Researcher: Here are a DUF2190 domain-containing protein from Janthinobacterium and an antibody Fv designed against it.

Target: MKHILLSLAFAASFVASPVHAEGAIIGKVVEVRIDFDGKGLVTFADTIVGTQPACAIAGYNHSMSFDAATAGGKAMYAMALLAKSSDATVYGMGKGTCVTYGVVEDASILFLK

Starting design: VH: QVQLQESGPGLVKPSETLSLTCTVSGFSSSFLNIHWVRQAPGKGLEWLGVILGGGTTSYNTPFTSRLTISVDTSKNQFSLKLSSVTAADTAVYYCARDDIGALDHWGQGTLVTVSS VL: EIVLTQSPDFQSVTPKEKVTITCRASQSVGKNLHWYQQKPDQSPKLLIKHASILESGIPSRFSGSGSGTDFTLTINSLEAEDAATYYCQQLSKGYLTFGQGTKLEIK

Predicted structure:
Amino acid sequence: MKHILLSLAFAASFVASPVHAEGAIIGKVVEVRIDFDGKGLVTFADTIVGTQPACAIAGYNHSMSFDAATAGGKAMYAMALLAKSSDATVYGMGKGTCVTYGVVEDASILFLK
Amino acid sequence: QVQLQESGPGLVKPSETLSLTCTVSGFSSSFLNIHWVRQAPGKGLEWLGVILGGGTTSYNTPFTSRLTISVDTSKNQFSLKLSSVTAADTAVYYCARDDIGALDHWGQGTLVTVSS
Amino acid sequence: EIVLTQSPDFQSVTPKEKVTITCRASQSVGKNLHWYQQKPDQSPKLLIKHASILESGIPSRFSGSGSGTDFTLTINSLEAEDAATYYCQQLSKGYLTFGQGTKLEIK
Repeated sequence: MKHILLSLAFAASFVASPVHAEGAIIGKVVEVRIDFDGKGLVTFADTIVGTQPACAIAGYNHSMSFDAATAGGKAMYAMALLAKSSDATVYGMGKGTCVTYGVVEDASILFLK
Repeated sequence: QVQLQESGPGLVKPSETLSLTCTVSGFSSSFLNIHWVRQAPGKGLEWLGVILGGGTTSYNTPFTSRLTISVDTSKNQFSLKLSSVTAADTAVYYCARDDIGALDHWGQGTLVTVSS
Repeated sequence: EIVLTQSPDFQSVTPKEKVTITCRASQSVGKNLHWYQQKPDQSPKLLIKHASILESGIPSRFSGSGSGTDFTLTINSLEAEDAATYYCQQLSKGYLTFGQGTKLEIK
């Protein structure tokens, strides 16, 4: 009885899902890129899981972007460098948007472990 | 410098398999996305497909039944196989590297002629 | 599939003139539209990436603009060496498409 109701509620929630499409990753950082204009990528050894936004292209399903021209993006750049150099595990969460490069999911949160 | 070089037979008989290799050198990323593009004589550019750094492929719809793109990551060698070729498959074949959606490095191209 | 339609298909131009080529996408591509130059018997060469960013080594007489569905490649003060075919390109969800091309010839 109660299990059937939970299943129907979960199915109904799917209709509103598109605004919550975001990726997540737990893994090692294998590459950090910074372009001349301050845009950059953190690239993980493993594939990003979850539902990435429609704007994200499949060729970058190991990467999240940041904009080091912003204070938060600069802090993410610094953390990505530290994670790469210390071989640390990072928990990365996507923002569900692709503002920085247009085709790569923007990073929302990086946790250094 | 990133360099791409296509190689393979320039002549292929109808109904056989066209087989090309793209050798990539001088790359600066741990993940390469390699596209194959062809151009029939006097015609425009036609995208065939891509292999992504993780090995996932995506093919242009008309080619899904005939096309195989693969990689030997230890050698940075990418292969194209197009089966059951006809004269319509006569073209210059290019490999190209994708960087954030733009094809910023191209091979010189190799002409493949399908003829008896 | 996103269709890219270029205009014009062909244009004969005089050196030093300003040339404008357009590309229209059937769906929004944001700024993820790129421009290539191809001279006879050569590989395509990236000119403009992400609608407006000039690729390294490309002369400043080339510029790009646009967002969404409507994009423009501009050549200010055309040089004889700019006689070529120009293509726009997008990549979305693992599918890449080119425009049909615009051929420029020098009068």

How does the design sit?

Modeller: Every structure and outcome here comes from computer prediction, and none has been tested in the laboratory. H: and L: mark the binder's heavy and light chains, and target residues have no prefix. Numbering runs sequentially along each chain, without an antibody scheme.

On the target's strands, the backbone of H:S30 hydrogen-bonds to E31, H:D99 forms a salt bridge with R33, and H:F31 rests against V30 and T43, as well as the loop residue H62. On the loops, H:N33 bonds to the backbone of G59, and H:L52 covers A58 and G59. H:I100 lies against Y60, Y101 and V103, while L:N32 meets V103 and L:K93 meets A54.

Researcher: Taking that as the baseline, what does H:D99L in CDR-H3 do?

Modeller: It is predicted to be damaging. Leucine cannot replace the aspartate's salt bridge with target R33. That is a likely cause, though the mutant cannot be placed reliably on the target.

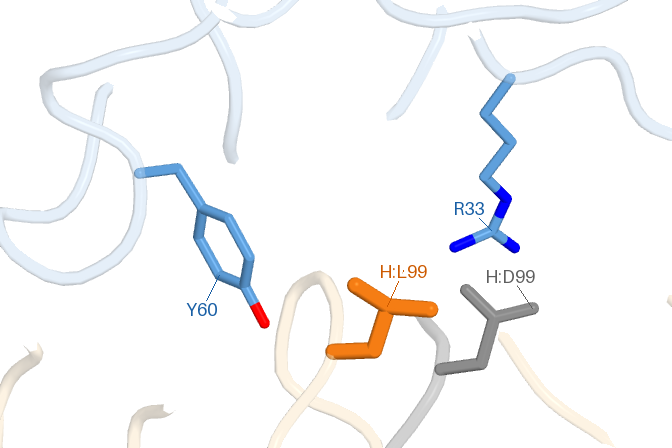
H:D99L beside target R33 and Y60, with the old side chain gray, the new one orange and target residues blue. The close-ups each come from a single predicted structure, whose polar contacts are dashed; the text goes by what most predictions agree on, which may be fewer bonds.

Researcher: What about H:I100L, next door?

Modeller: This is predicted to be advantageous, and it becomes the baseline. Both residues hydrogen-bond through their backbone to target Y60 and lie against Y60, Y101 and V103, so the contacts don't explain the gain. Leucine branches farther from the backbone and may fit this hydrophobic patch more comfortably.

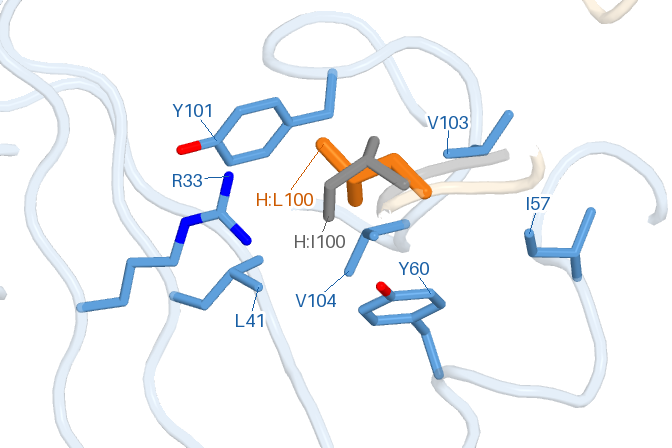
H:I100L among target residues including Y60, Y101 and V103.

Researcher: And H:N33Y together with L:N32S?

Modeller: The pair is predicted to be severely damaging. In the baseline, H:N33 in CDR-H1 bonds to the backbone of target G59, and L:N32 in CDR-L1 leans on V103. Tyrosine may be too bulky, or serine too short, but the mutant has no dependable placement and neither mutation can be singled out.

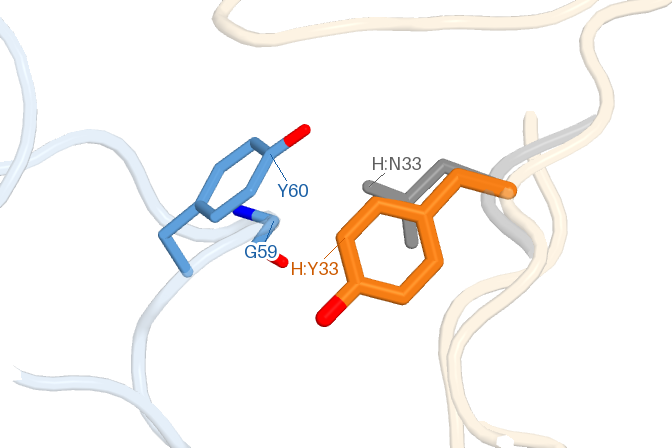
H:N33Y near target G59 and Y60, with the mutant overlaid on the earlier design's pose.

Researcher: How does H:F31V fare with H:L100I?

Modeller: The prediction is that it is highly damaging. It removes the CDR-H1 ring that rests on target V30, T43 and H62, and restores the less favored isoleucine where leucine meets Y60, Y101 and V103. Both could contribute, and how the mutant sits is uncertain.

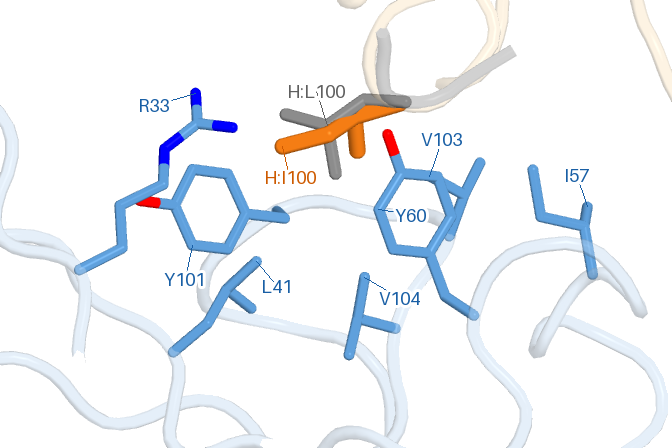
H:L100I with surrounding target residues, including Y60, Y101 and V103.

Researcher: What happens with H:N33E and H:D98E?

Modeller: Together they are predicted to be damaging, so neither is kept. H:E33 lies against target G59 but lacks the asparagine's hydrogen bond, perhaps because a carboxylate cannot donate one as an amide can. The backbone bond from H:S30 to target E31 also disappears. In CDR-H3, H:D98 only grazes Y60, and the longer glutamate grazes I57 too. Its separate effect is unknown.

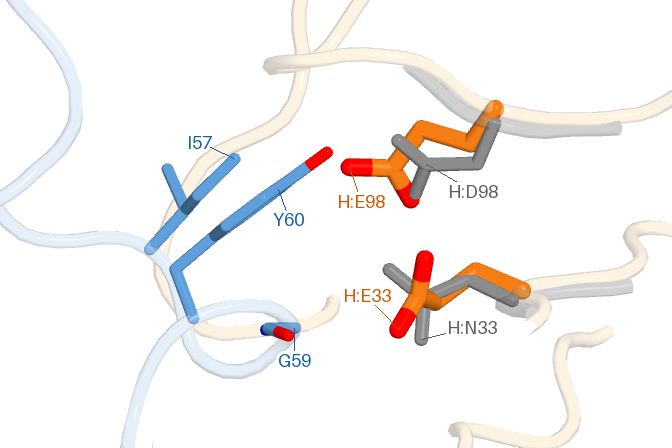
H:N33E and H:D98E beside target I57, G59 and Y60.

Researcher: And H:S30T with H:D98E?

Modeller: This combination is predicted to be strongly advantageous, and both mutations join H:I100L in the baseline. Threonine in CDR-H1 keeps the backbone and side-chain hydrogen bonds that serine makes to target E31 in the preceding baseline, while H:S29 loses its bond to E31. H:E98 again adds a faint contact with I57 to the one with Y60. These small changes don't account for so large a gain. The branched threonine might steady its loop, or the glutamate might fill space better, but neither can take the credit alone.

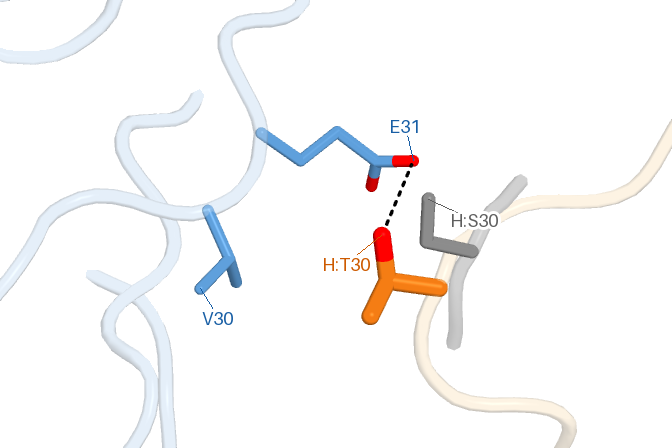
H:S30T next to target V30 and E31.

Researcher: What does H:D99Y do?

Modeller: It is predicted to be very damaging. The charge that pairs with target R33 is gone, and no trustworthy arrangement of the complex emerges. With leucine also unfavorable here, the position appears to need a small acidic side chain.

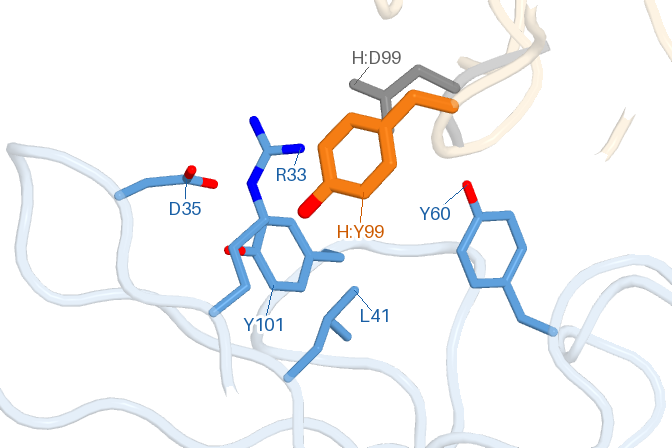
H:D99Y with target R33, D35, L41, Y60 and Y101.

Researcher: How about H:T30V?

Modeller: That is predicted to be tolerated, with essentially no change, and the baseline keeps threonine. Valine retains the backbone bond to target E31 and replaces the side-chain bond with packing, while H:S29 regains its bond to E31. The hydroxyl seems dispensable, perhaps because valine has the same branched shape or because the neighboring serine compensates.

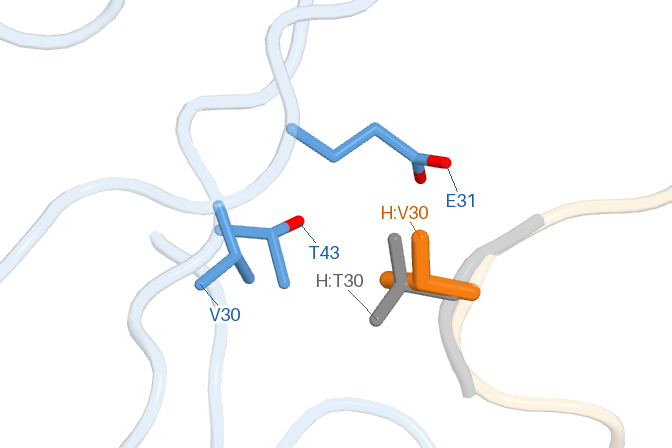
H:T30V beside target V30, E31 and T43.

Researcher: What is the outcome for H:N33H?

Modeller: Histidine here is predicted to be severely damaging. It preserves both the hydrogen bond and the packing with target G59, and even reaches Y60, but H:L52 in CDR-H2 loses its contact with A58. The ring may crowd this loop of the target, although the contacts only partly explain such a large penalty.

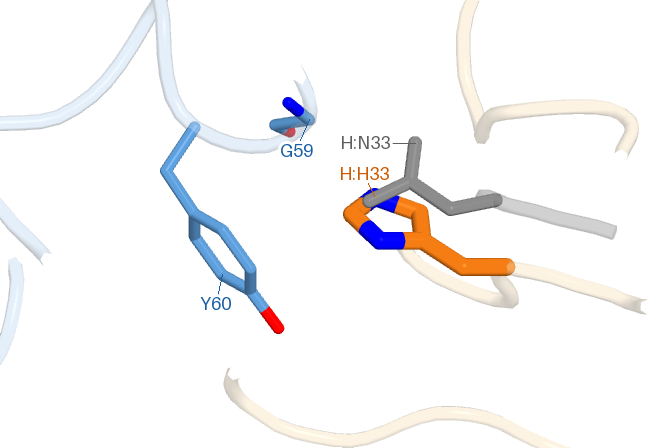
H:N33H next to target G59 and Y60.

Researcher: And H:S29K combined with H:T30K?

Modeller: This mutant is predicted to be highly damaging. H:S29 brushes target E31 and H:T30 hydrogen-bonds to it, whereas neither lysine keeps a consistent contact with the target. Positive charges near a glutamate might look attractive, but long, flexible side chains probably disturb the close fit there.

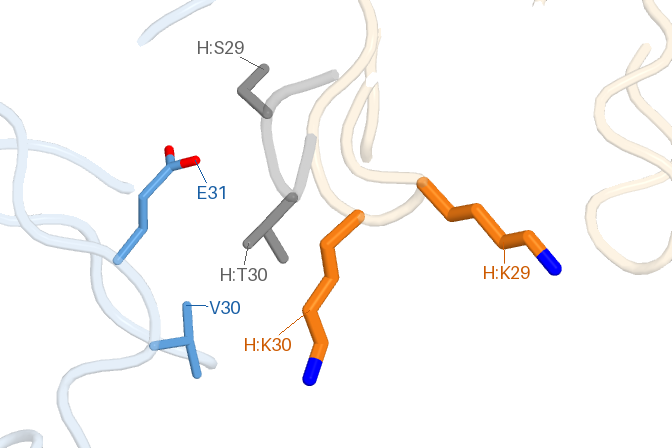
H:S29K and H:T30K near target V30 and E31.

Researcher: What about H:F31S?

Modeller: It is predicted to be strongly damaging. Phenylalanine rests on target T43 and H62, while serine only skims E31. The backbone bond from H:T30 to E31 is lost too, and a new contact between L:H50 and target V103 does not make up the difference. The ring probably both buries surface and holds CDR-H1 in position.

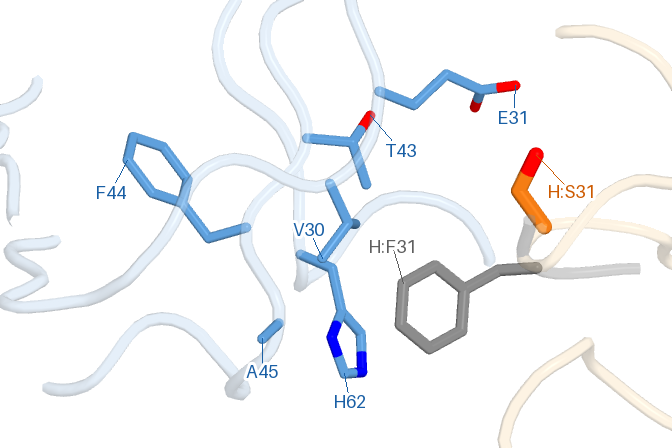
H:F31S among target residues including E31, T43 and H62.

Researcher: How does H:E98T compare with the baseline?

Modeller: The mutation is predicted to be damaging. Glutamate has only glancing contacts with target I57 and Y60, and threonine has no persistent ones. Reach or charge evidently matters, possibly in shaping CDR-H3, but such faint contacts don't settle why.

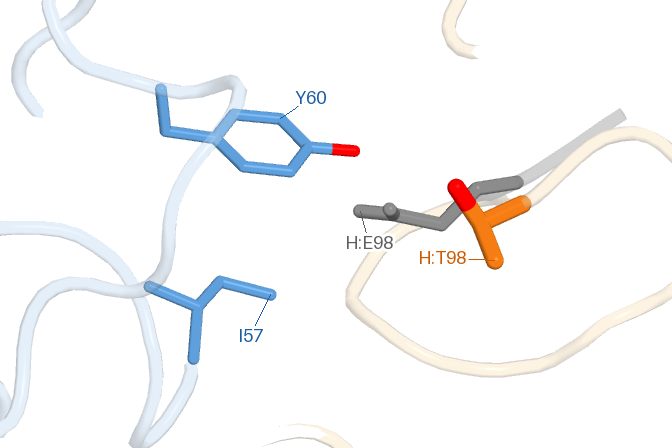
H:E98T beside target I57 and Y60.

Researcher: In CDR-L3, what does L:L91D do?

Modeller: Aspartate there is predicted to be damaging. Either residue just brushes target I57, and H:F31 gains packing against V30, so no lost contact explains it. A plausible cost is placing a charge beside the nonpolar I57, where it may be poorly hydrated.

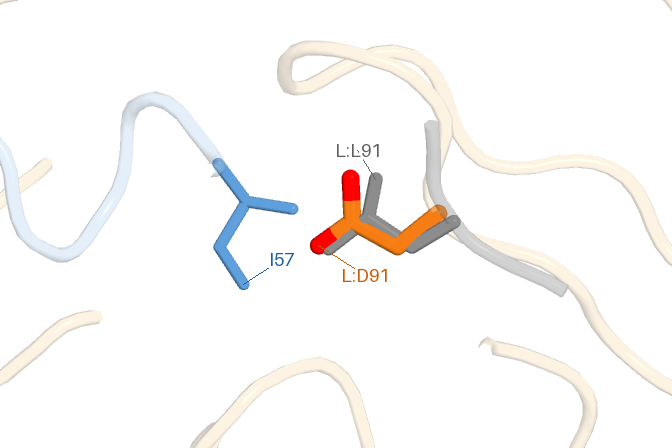
L:L91D next to target I57.

Researcher: And H:L100Y?

Modeller: That one is predicted to be very damaging. Leucine nestles against target Y60, Y101 and V103, with its backbone bonded to Y60, but the tyrosine mutant's position is unresolved. Since even isoleucine is less favored, the patch seems selective about shape, and a large ring may not fit.

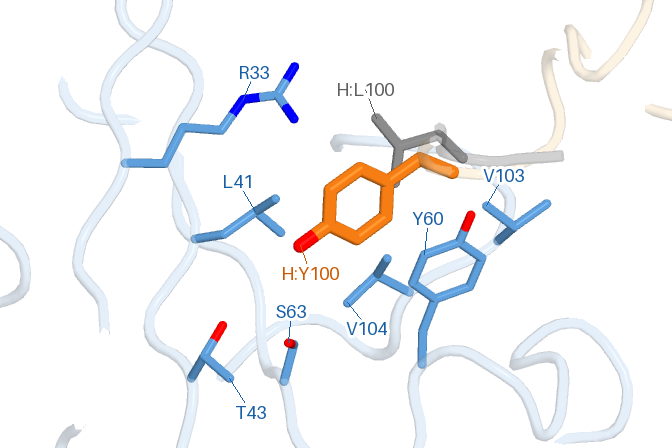
H:L100Y among target residues including R33, Y60 and V103.

Researcher: What happens with L:G94D?

Modeller: It is predicted to be advantageous and enters the baseline. This CDR-L3 glycine has no stable target contact, and aspartate only grazes A58. Nearby, however, L:L91 now settles against target I57, and L:K93 gains hydrogen bonds to the backbone of P53 and A56. Replacing a flexible glycine may hold the loop in a shape that presents its neighbors better.

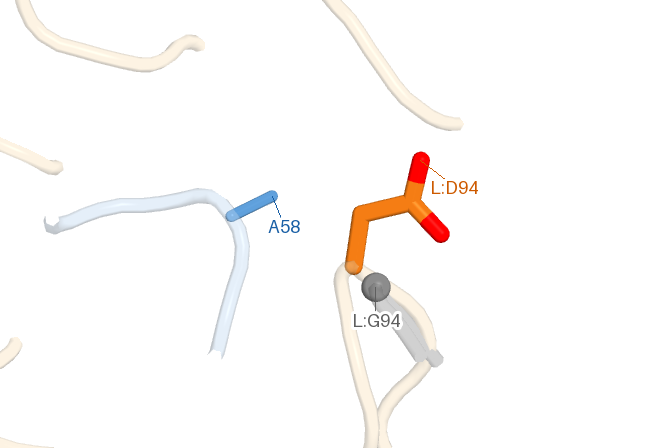
L:G94D beside target A58.

Researcher: How about L:K93M?

Modeller: Methionine is predicted to be tolerated, making no real difference, so lysine stays. The backbone-to-backbone bond with target A58 survives. The bonds to P53 and A56 and the packing against A54 are lost, as is the packing of L:L91 against I57. Those contacts therefore seem dispensable, which also cautions against using them to explain the gain from L:G94D.

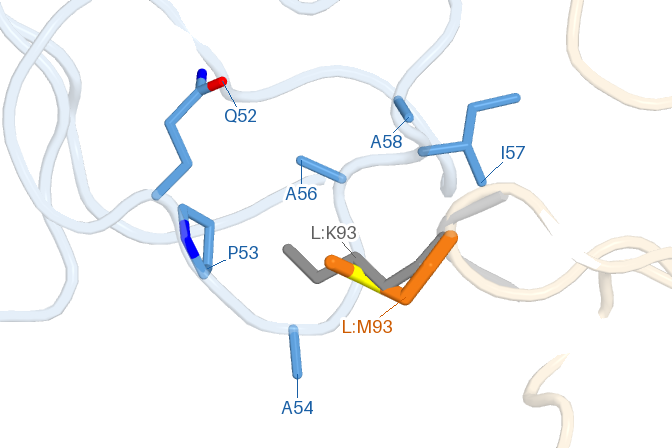
L:K93M with target Q52, P53, A54, A56, I57 and A58.

Researcher: Which design comes out best overall?

Modeller: The one carrying H:S30T, H:D98E, H:I100L and L:G94D. Together these are predicted to be strongly advantageous over the start, and the interface is modelled with confidence.

Its sequence: VH: QVQLQESGPGLVKPSETLSLTCTVSGFSSTFLNIHWVRQAPGKGLEWLGVILGGGTTSYNTPFTSRLTISVDTSKNQFSLKLSSVTAADTAVYYCAREDLGALDHWGQGTLVTVSS VL: EIVLTQSPDFQSVTPKEKVTITCRASQSVGKNLHWYQQKPDQSPKLLIKHASILESGIPSRFSGSGSGTDFTLTINSLEAEDAATYYCQQLSKDYLTFGQGTKLEIK

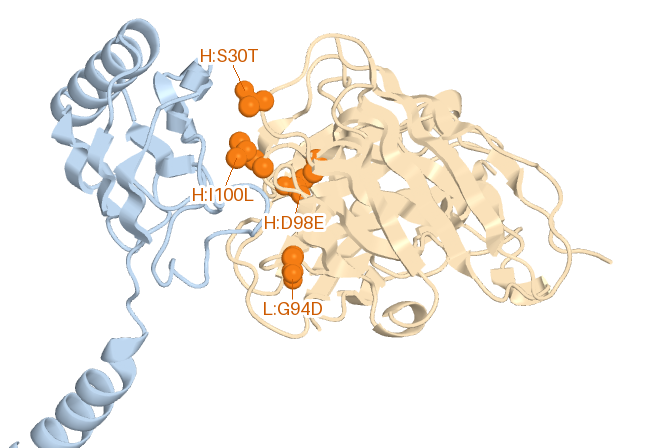
The whole final complex, with the target pale blue, the binder pale orange and side chains that differ from the start as orange spheres.

Researcher: So what does this target want from a binder?

Modeller: The predictions favor an interface carried mainly by CDR-H1 and CDR-H3. That means an acid at H:99 for target R33, leucine at H:100 against Y60, Y101 and V103, an aromatic ring at H:31 over T43 and H62, and a compact asparagine at H:33 for the backbone of G59.

Around that core, they favor threonine or valine at H:30 with its backbone bonded to target E31, glutamate over threonine at H:98, nonpolar leucine at L:91 beside I57, and aspartate over glycine at L:94. L:93 accepts either lysine or methionine.

They argue against removing the charge at H:99, shrinking H:31, putting rings at H:33 or H:100, placing lysines together at H:29 and H:30, or introducing an acid at L:91.